# Reading an antibody interface on a cupin domain

The surface this antibody covers is a patch of strands and neighbouring loops on a ChrR-like cupin domain-containing protein from the Terrabacteria group. It offers hydrophobic side chains, charged groups and exposed backbone. All structures and binding effects described here, however plausible, are computed predictions rather than measurements.

Target sequence: MAYRYILDLQQEATIQAKEVVSRLLHREGGVRTRIFAFDAGQELAAHSAAHPAILQVLSGQGRLTLGEAKPGTWVHMPAGLVHAIRAESPLTLLLISLPKE

Starting antibody Fv: VH: QVQLVQSGAEVKKPGSSVKVSCKASGGNFDNYIYSWVRQAPGQGLEYLGYIVSFVDVENYNEKFKGRVTITADKSTSTAYMELSSLRSEDTAVYYCARHLFTKSPPRRYENVWGQGTMVTVSS VL: DVVMTQSPLSLPVTLGQPASISCRSSQSLIYQGVETELNWFQQRPGQSPRRLIYKISNRDSGVPDRFSGSGSGTDFTLKISRVEAEDVGVYYCMQFLGSAYTFGQGTKLEIK

The predicted pose of the binder on its target:
Amino acid sequence: MAYRYILDLQQEATIQAKEVVSRLLHREGGVRTRIFAFDAGQELAAHSAAHPAILQVLSGQGRLTLGEAKPGTWVHMPAGLVHAIRAESPLTLLLISLPKE
Amino acid sequence: QVQLVQSGAEVKKPGSSVKVSCKASGGNFDNYIYSWVRQAPGQGLEYLGYIVSFVDVENYNEKFKGRVTITADKSTSTAYMELSSLRSEDTAVYYCARHLFTKSPPRRYENVWGQGTMVTVSS
Amino acid sequence: DVVMTQSPLSLPVTLGQPASISCRSSQSLIYQGVETELNWFQQRPGQSPRRLIYKISNRDSGVPDRFSGSGSGTDFTLKISRVEAEDVGVYYCMQFLGSAYTFGQGTKLEIK
Repeated sequence: MAYRYILDLQQEATIQAKEVVSRLLHREGGVRTRIFAFDAGQELAAHSAAHPAILQVLSGQGRLTLGEAKPGTWVHMPAGLVHAIRAESPLTLLLISLPKE
Repeated sequence: QVQLVQSGAEVKKPGSSVKVSCKASGGNFDNYIYSWVRQAPGQGLEYLGYIVSFVDVENYNEKFKGRVTITADKSTSTAYMELSSLRSEDTAVYYCARHLFTKSPPRRYENVWGQGTMVTVSS
Repeated sequence: DVVMTQSPLSLPVTLGQPASISCRSSQSLIYQGVETELNWFQQRPGQSPRRLIYKISNRDSGVPDRFSGSGSGTDFTLKISRVEAEDVGVYYCMQFLGSAYTFGQGTKLEIK
């Protein structure tokens, strides 16, 4: 039985000056897991996806379209939900894209 | 300096499929949203869908759901649009366009269009 | 589904005179936490569309200052303070809220 093990998610992506860094960590069974690292002031433009997703903030401060983002913030986003992300400090977050319903 | 170069004109029979390519030069391919828009002769602009490789997202106009597939190949900096089950009313010029997805103040918001690809569907 | 309605659909204008194009959305384009993405495009005869205005009122690079955009909510306007011969073409408004684009029907601007 195969599994994926990551001891420290924050080691998987390093904050880079004036950038947003993205890395695919795992893909299996229609589930995709990405980590994002934002320098302060960086953004992702508004968009929506056909798949539901879970967003988990690991470190830093920011703003989601839906509200504040800080360590421990957890969001379930249904398919089609428009969202954008802005980092106010260096920000690391995890995105888990789920299968379509 | 930025260009979107599309594949050449195509003539197709009803019921077949067409795949149009859009090769980007300049900039990091992942930093942009690539959108597809069509224009039937003498008509206005109609959105088909977009792809954002940075977050692995595709979005489609519901009118075309099931017939349009939008993909990207990062290694060749090329976006693709495939339209299946073609009908005569799909005769149109197909455009790709891109605009910035990852924002970094103070960044200029870019919007660039390809030259268009004529797709003619006729018996 | 957001429907964008332009008026007029045909706009003959005398050189040097102002022109105004209206665009109305079927629902408010104001969304919490998202800047309104209402854009204006110009398509000259035989050419690909070109963006003139983004986010209601910002001119794109290389767009002359005689073009201006305004509006909010459901009502938006593109103005050309002084029409020149090179302005002939079709003008489209477009909304993009991250889910789907929708375009107005287009306004054909011609010189009388």

The prefixes H: and L: mark the binder's heavy and light chains, and unprefixed residues belong to the target. Numbering is sequential along each chain. Each mutant is compared with the parent sequence, the best design so far, and its substitutions carry forward only if it becomes the new parent.

## 1. H:p.Phe101Met and H:p.Lys103Tyr

Problem: Would these CDR-H3 substitutions help or hurt the interaction?

Solution: Hurt, and badly, by prediction. Methionine keeps the ring's contacts with Leu44, Ala45 and His47, while tyrosine preserves lysine's backbone hydrogen bond to Glu43 and adds further contact there. The contacts therefore do not explain the loss, although a flexible methionine may fit less snugly than a flat ring.

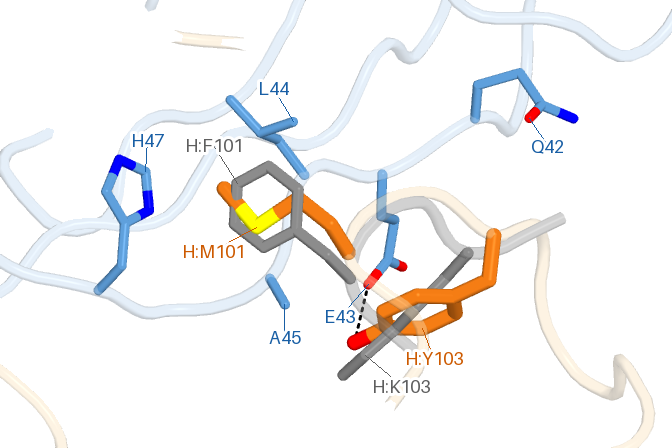
H:p.Phe101Met and H:p.Lys103Tyr near Glu43, Leu44 and His47, with old side chains gray, new ones orange and target residues blue. In every panel, a dashed line is a polar contact in that particular model; the text follows the consensus of the predictions, so the two can differ.

## 2. H:p.Ser53Asp and L:p.Leu97Tyr

Problem: What's the verdict on this pair?

Solution: Neutral, with predicted binding about unchanged. Neither serine nor aspartate at H:53 holds a lasting target contact. In CDR-L3, tyrosine rests against Val82, which leucine only grazes, but the pair brings no net benefit.

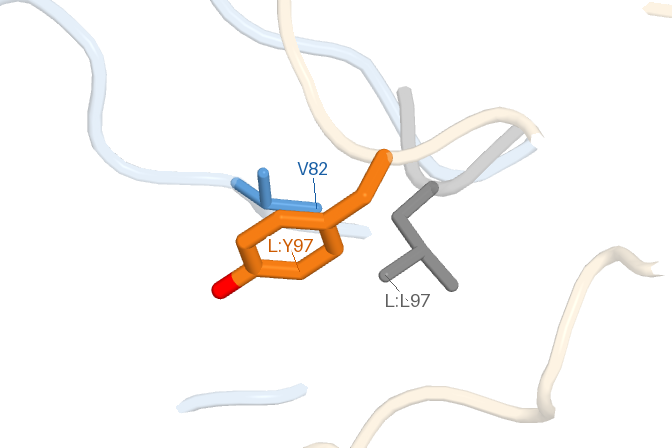
L:p.Leu97Tyr beside Val82.

## 3. H:p.Phe54Leu

Problem: What does this CDR-H2 substitution do to affinity?

Solution: It raises predicted affinity, and this mutant becomes the parent sequence. Leucine gives up Phe36 and Leu44 but keeps the packing against Val20 and Ser22 and the backbone hydrogen bond to Ser22. Elsewhere, H:Lys103 gains a salt bridge to Glu43, H:Ser104 a hydrogen bond to Glu19, and L:Tyr31 contact with Val82. The smaller side chain may let the other loops settle better.

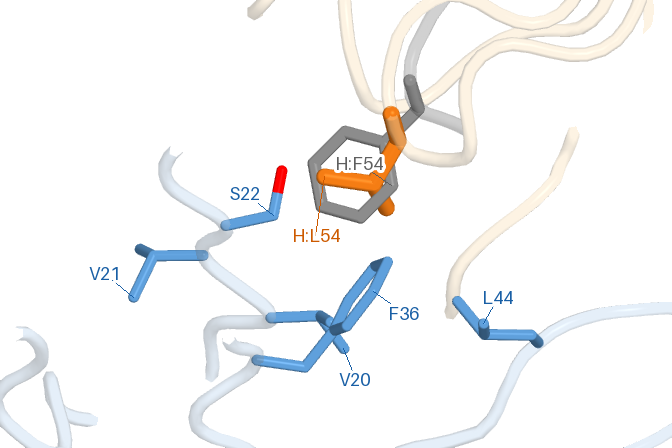
H:p.Phe54Leu among Val20, Ser22, Phe36 and Leu44.

## 4. H:p.Leu54Phe and H:p.Val57Thr

Problem: Are these CDR-H2 substitutions likely to make the binder stickier?

Solution: No, it is predicted to be far less sticky. Phenylalanine reaches Phe36 and Leu44 again, but the bond to Ser22 disappears, as do polar links to Ser48, Glu43 and Glu19. Threonine touches Ala49 as valine does, though with a hydroxyl replacing a methyl. Mutant 3 suggests that the ring accounts for some of the loss.

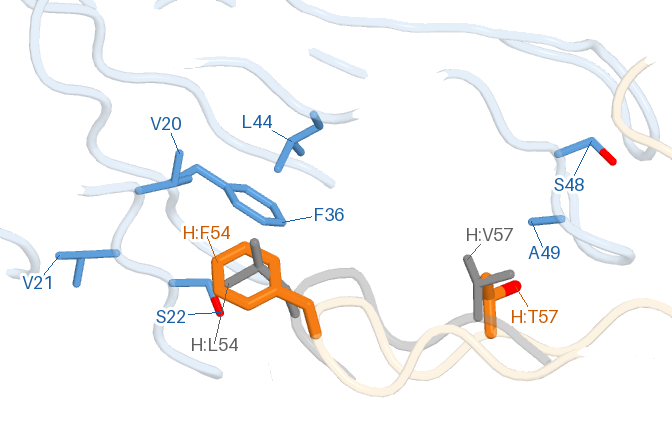
H:p.Leu54Phe and H:p.Val57Thr near Val20, Phe36, Leu44 and Ala49.

## 5. H:p.Leu54Tyr and H:p.Asp56Thr

Problem: Would this pair help or hurt?

Solution: It is predicted to hurt severely. In the parent sequence, H:Leu54 lies against Val20 and Ser22, and H:Asp56 forms a salt bridge with Arg34. The mutant cannot be placed reliably on the target, so its contacts are unknown. Extra bulk at H:54 is one possible cause.

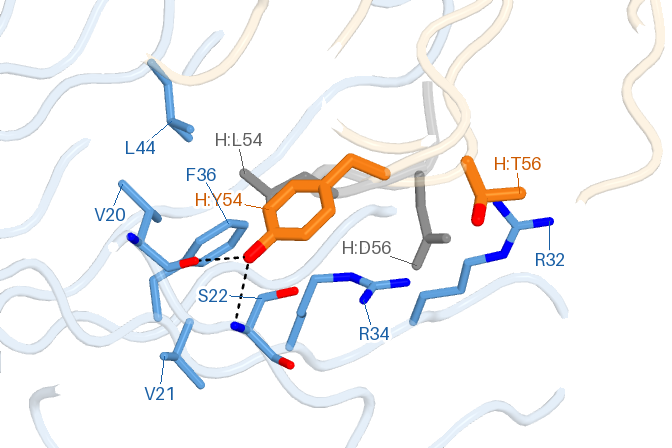
H:p.Leu54Tyr and H:p.Asp56Thr with Val20, Ser22, Arg32 and Arg34.

## 6. H:p.Phe101Tyr

Problem: What's the verdict on adding this one hydroxyl to CDR-H3?

Solution: Unfavourable, with much weaker predicted binding. Tyrosine keeps the contacts with Leu44, Ala45 and His47 and even adds a hydrogen bond to His47, while H:Ser104 loses its bond to Glu19. Perhaps the new bond cannot repay the cost of stripping water from the hydroxyl and making room for it.

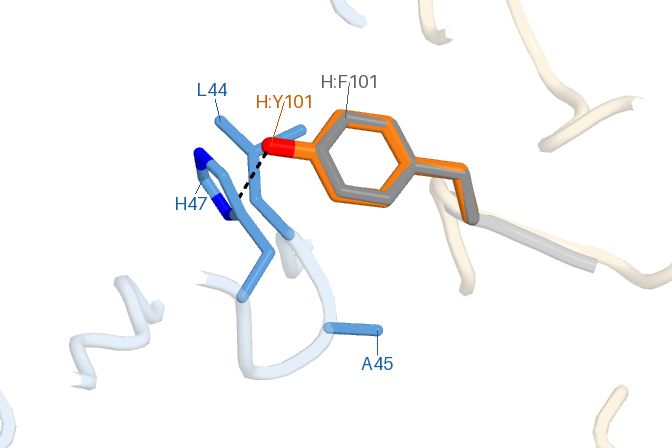
H:p.Phe101Tyr beside Leu44, Ala45 and His47.

## 7. H:p.Asn59Asp and H:p.Thr102Ser

Problem: What do these substitutions do to affinity?

Solution: They lower it in the model. Asparagine in CDR-H2 donates a hydrogen bond to the Ser48 backbone, which a charged aspartate cannot do. Serine in CDR-H3 retains threonine's contact with Val20, but that loop loses its Glu43 salt bridge and Glu19 hydrogen bond. Either substitution could be responsible.

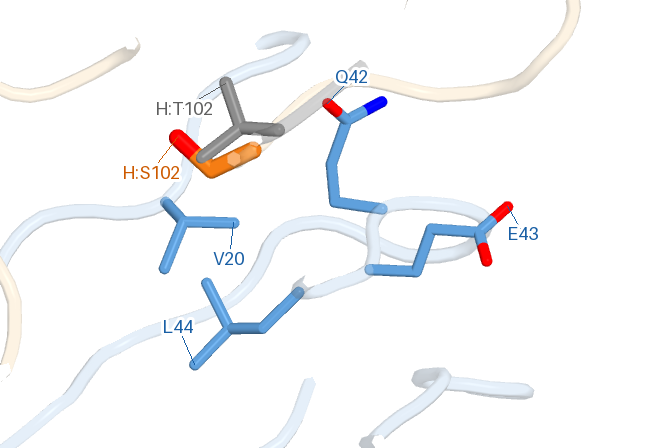
H:p.Thr102Ser near Val20, Glu43 and Leu44.

## 8. H:p.Thr102Val and L:p.Leu97Asn

Problem: Is this pair likely to make the binder stickier?

Solution: Yes, it is expected to be stickier, and both substitutions enter the parent sequence. Valine only brushes Val20, where threonine packs, and asparagine, like leucine, hardly reaches Val82. The benefit may be indirect: H:Lys103 gains a backbone hydrogen bond with Glu43 and contact with Ala45, although bonds to Arg32 and Glu19 are lost elsewhere. Neither substitution can be credited alone.

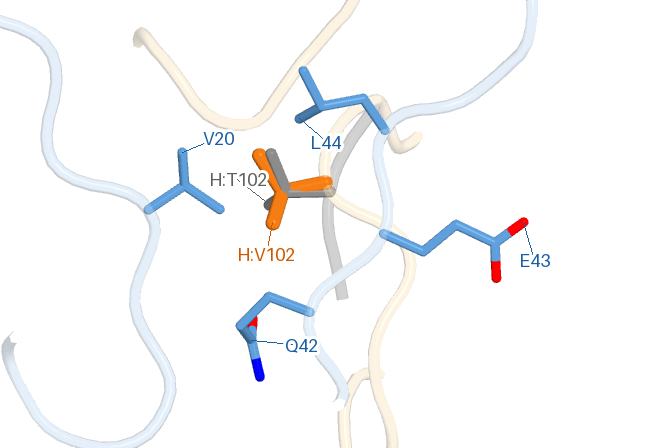
H:p.Thr102Val near Val20, Gln42, Glu43 and Leu44.

## 9. H:p.Lys103Pro and L:p.Val34Ile

Problem: Would these substitutions help or hurt?

Solution: The prediction is that they hurt greatly. Proline still touches Glu43, but it has neither lysine's charge nor a backbone NH, and both the salt bridge and the backbone bond vanish. In CDR-L1, isoleucine extends valine's contact with Val82 to Ala46, Thr65 and His83, apparently without compensating.

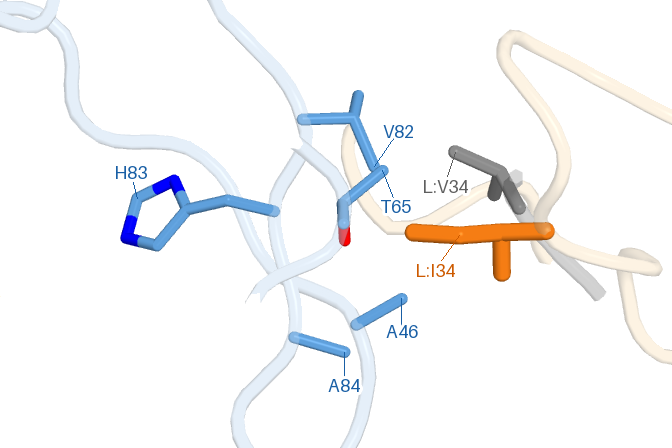
L:p.Val34Ile among Ala46, Thr65, Val82 and His83.

## 10. H:p.Phe101Pro and L:p.Asn97Ser

Problem: What's the verdict on this combination?

Solution: Unfavourable, with far weaker computed binding. Proline loses the ring's packing against Leu44 and His47 and the backbone bond to Ala45, which it now merely skims. Serine stays as marginal to Val82 as asparagine, so the heavy-chain substitution is the likelier cause.

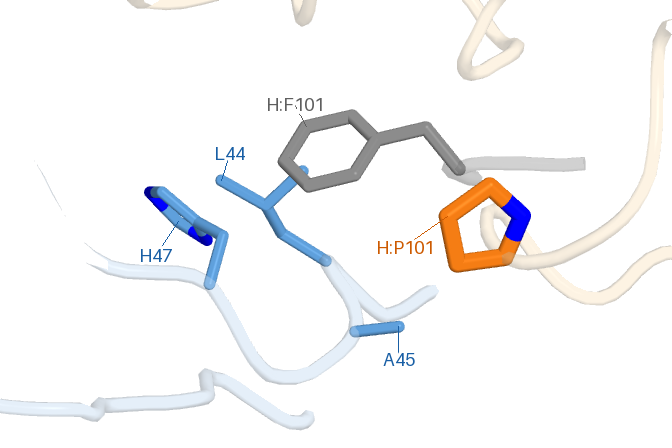
H:p.Phe101Pro near Leu44, Ala45 and His47.

## 11. H:p.Val52Ile and H:p.Pro106Asp

Problem: What does this pair do to affinity?

Solution: It raises modelled affinity, giving a new parent sequence. Neither old residue has a lasting target contact. The longer isoleucine in CDR-H2 now reaches His47, and aspartate in CDR-H3 forms a salt bridge with the positively charged Lys18. Either or both may supply the gain, which comes despite H:Ser104 letting go of Gln42 and Glu43.

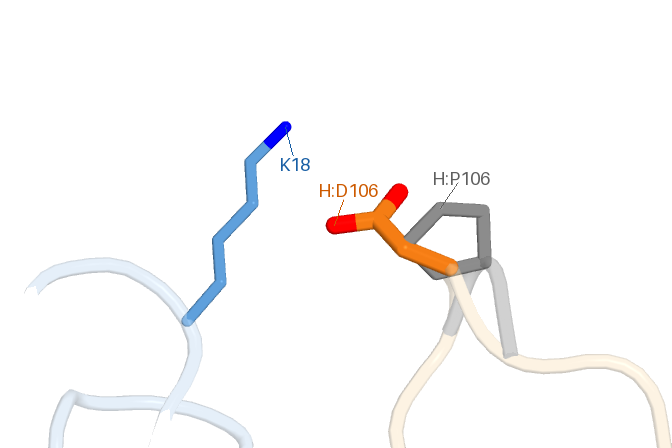
H:p.Pro106Asp beside Lys18.

## 12. H:p.Val102Tyr and L:p.Tyr31His

Problem: Are these substitutions likely to make the binder stickier?

Solution: No, much less sticky, the model suggests. Tyrosine at H:102 spreads from Val20 onto Glu19 and Leu44, while H:Asp106 and H:Arg107 lose their bonds to Lys18, perhaps because the large ring displaces the loop. Histidine in CDR-L1 also gives up tyrosine's contact with Val82, so the blame may be shared.

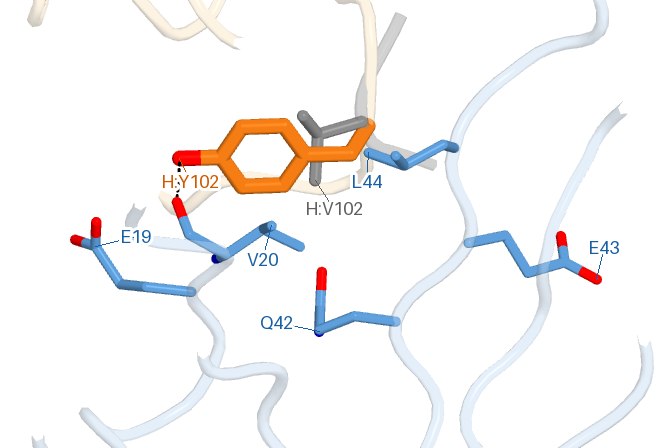
H:p.Val102Tyr near Glu19, Val20 and Leu44.

## 13. H:p.Lys103Pro and L:p.Leu38Phe

Problem: Would this combination help or hurt?

Solution: Hurt, according to the prediction. Proline again forfeits the backbone bond and salt bridge to Glu43, along with contact with Ala45. Neither residue at L:38, in CDR-L1, steadily touches the target. Two losses with different partners point toward the proline, though it is never tested alone.

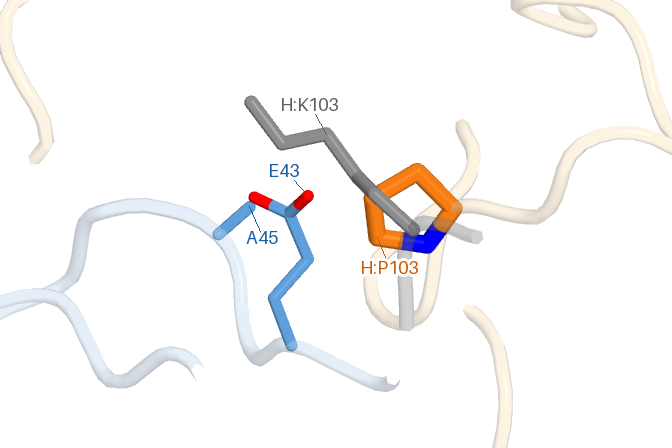
H:p.Lys103Pro beside Glu43 and Ala45.

## 14. L:p.Gln32Gly

Problem: What's the verdict on removing this CDR-L1 side chain?

Solution: Neutral, as computed binding stays about the same. Glutamine lies against Val82 and hydrogen-bonds to its backbone, whereas glycine does neither, and L:Val34 loses its packing too. These contacts may be worth little, or a new salt bridge from H:Asp56 to Arg27 may offset them.

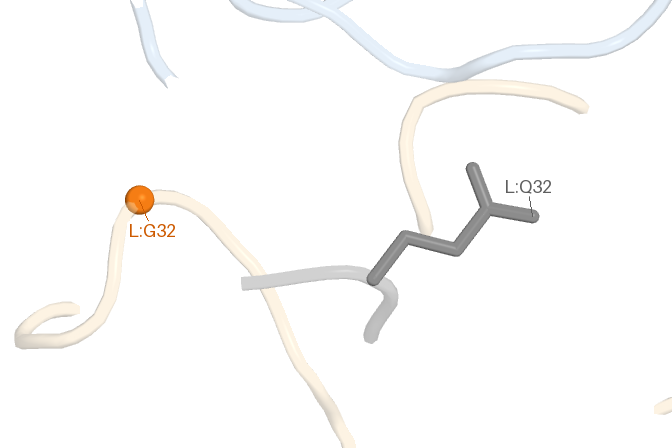
L:p.Gln32Gly, with the old binder laid onto the new pose and no target residue close enough to draw.

## 15. H:p.Asp56Gly

Problem: What does this CDR-H2 substitution do to affinity?

Solution: Nothing meaningful; predicted affinity holds steady. Glycine surrenders the salt bridges with Arg32 and Arg34. Meanwhile, Ser48 loses hydrogen bonds with H:Tyr50 and H:Asn59 and gains one with L:Gly98. Salt bridges must compete with water, which may be why these seem to add so little.

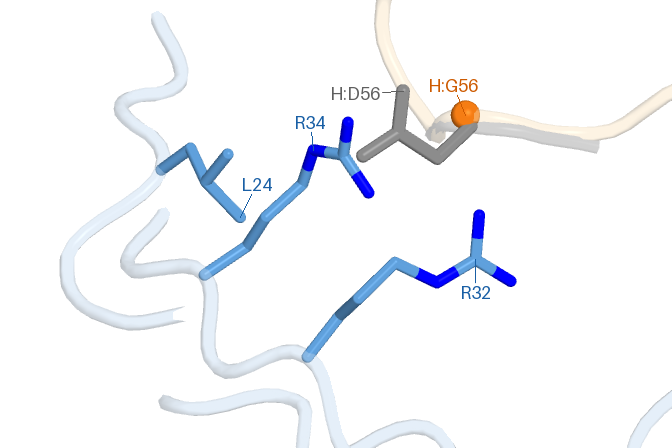
H:p.Asp56Gly near Leu24, Arg32 and Arg34.

## What this target wants

The best design is mutant 11, predicted to bind far better than the start. It carries H:p.Val52Ile, H:p.Phe54Leu, H:p.Thr102Val, H:p.Pro106Asp and L:p.Leu97Asn.

Final sequence: VH: QVQLVQSGAEVKKPGSSVKVSCKASGGNFDNYIYSWVRQAPGQGLEYLGYIISLVDVENYNEKFKGRVTITADKSTSTAYMELSSLRSEDTAVYYCARHLFVKSPDRRYENVWGQGTMVTVSS VL: DVVMTQSPLSLPVTLGQPASISCRSSQSLIYQGVETELNWFQQRPGQSPRRLIYKISNRDSGVPDRFSGSGSGTDFTLKISRVEAEDVGVYYCMQFNGSAYTFGQGTKLEIK

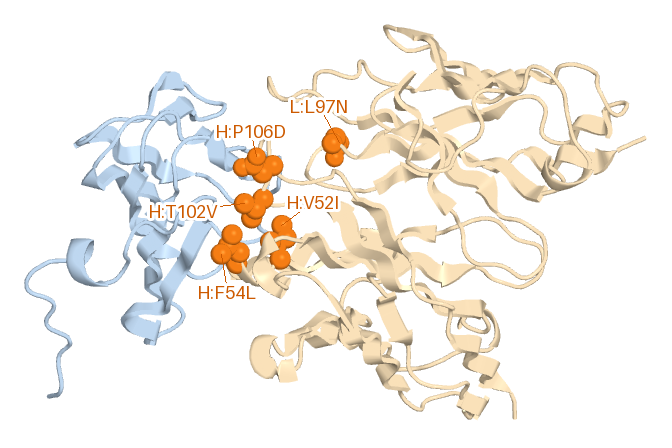
The final complex, with the target pale blue, the binder pale orange and side chains that differ from the start as orange spheres.

The predictions favour a CDR-H3 that pairs with the target's backbone from Glu43 to Ala45. Phenylalanine at H:101 supplies a nonpolar ring against Leu44 and His47, and lysine at H:103 complements the charge of Glu43. Near Val20, modest aliphatic side chains fare best: leucine at H:54 and, on paired evidence, valine at H:102. Isoleucine at H:52 against His47 and aspartate at H:106 facing Lys18 are favoured together. A hydrogen-bond donor at H:59 for Ser48 and tyrosine at L:31 against Val82 also seem worth keeping.

The same predictions argue against tyrosine at H:101 and phenylalanine at H:54. Less directly, they discourage proline at H:101 or H:103 and tyrosine at H:54 or H:102. The side chains of H:Asp56 and L:Gln32 each appear dispensable. Overall, the models favour preserving the fit and backbone pairing of CDR-H3 over adding bulk simply to touch more of the target.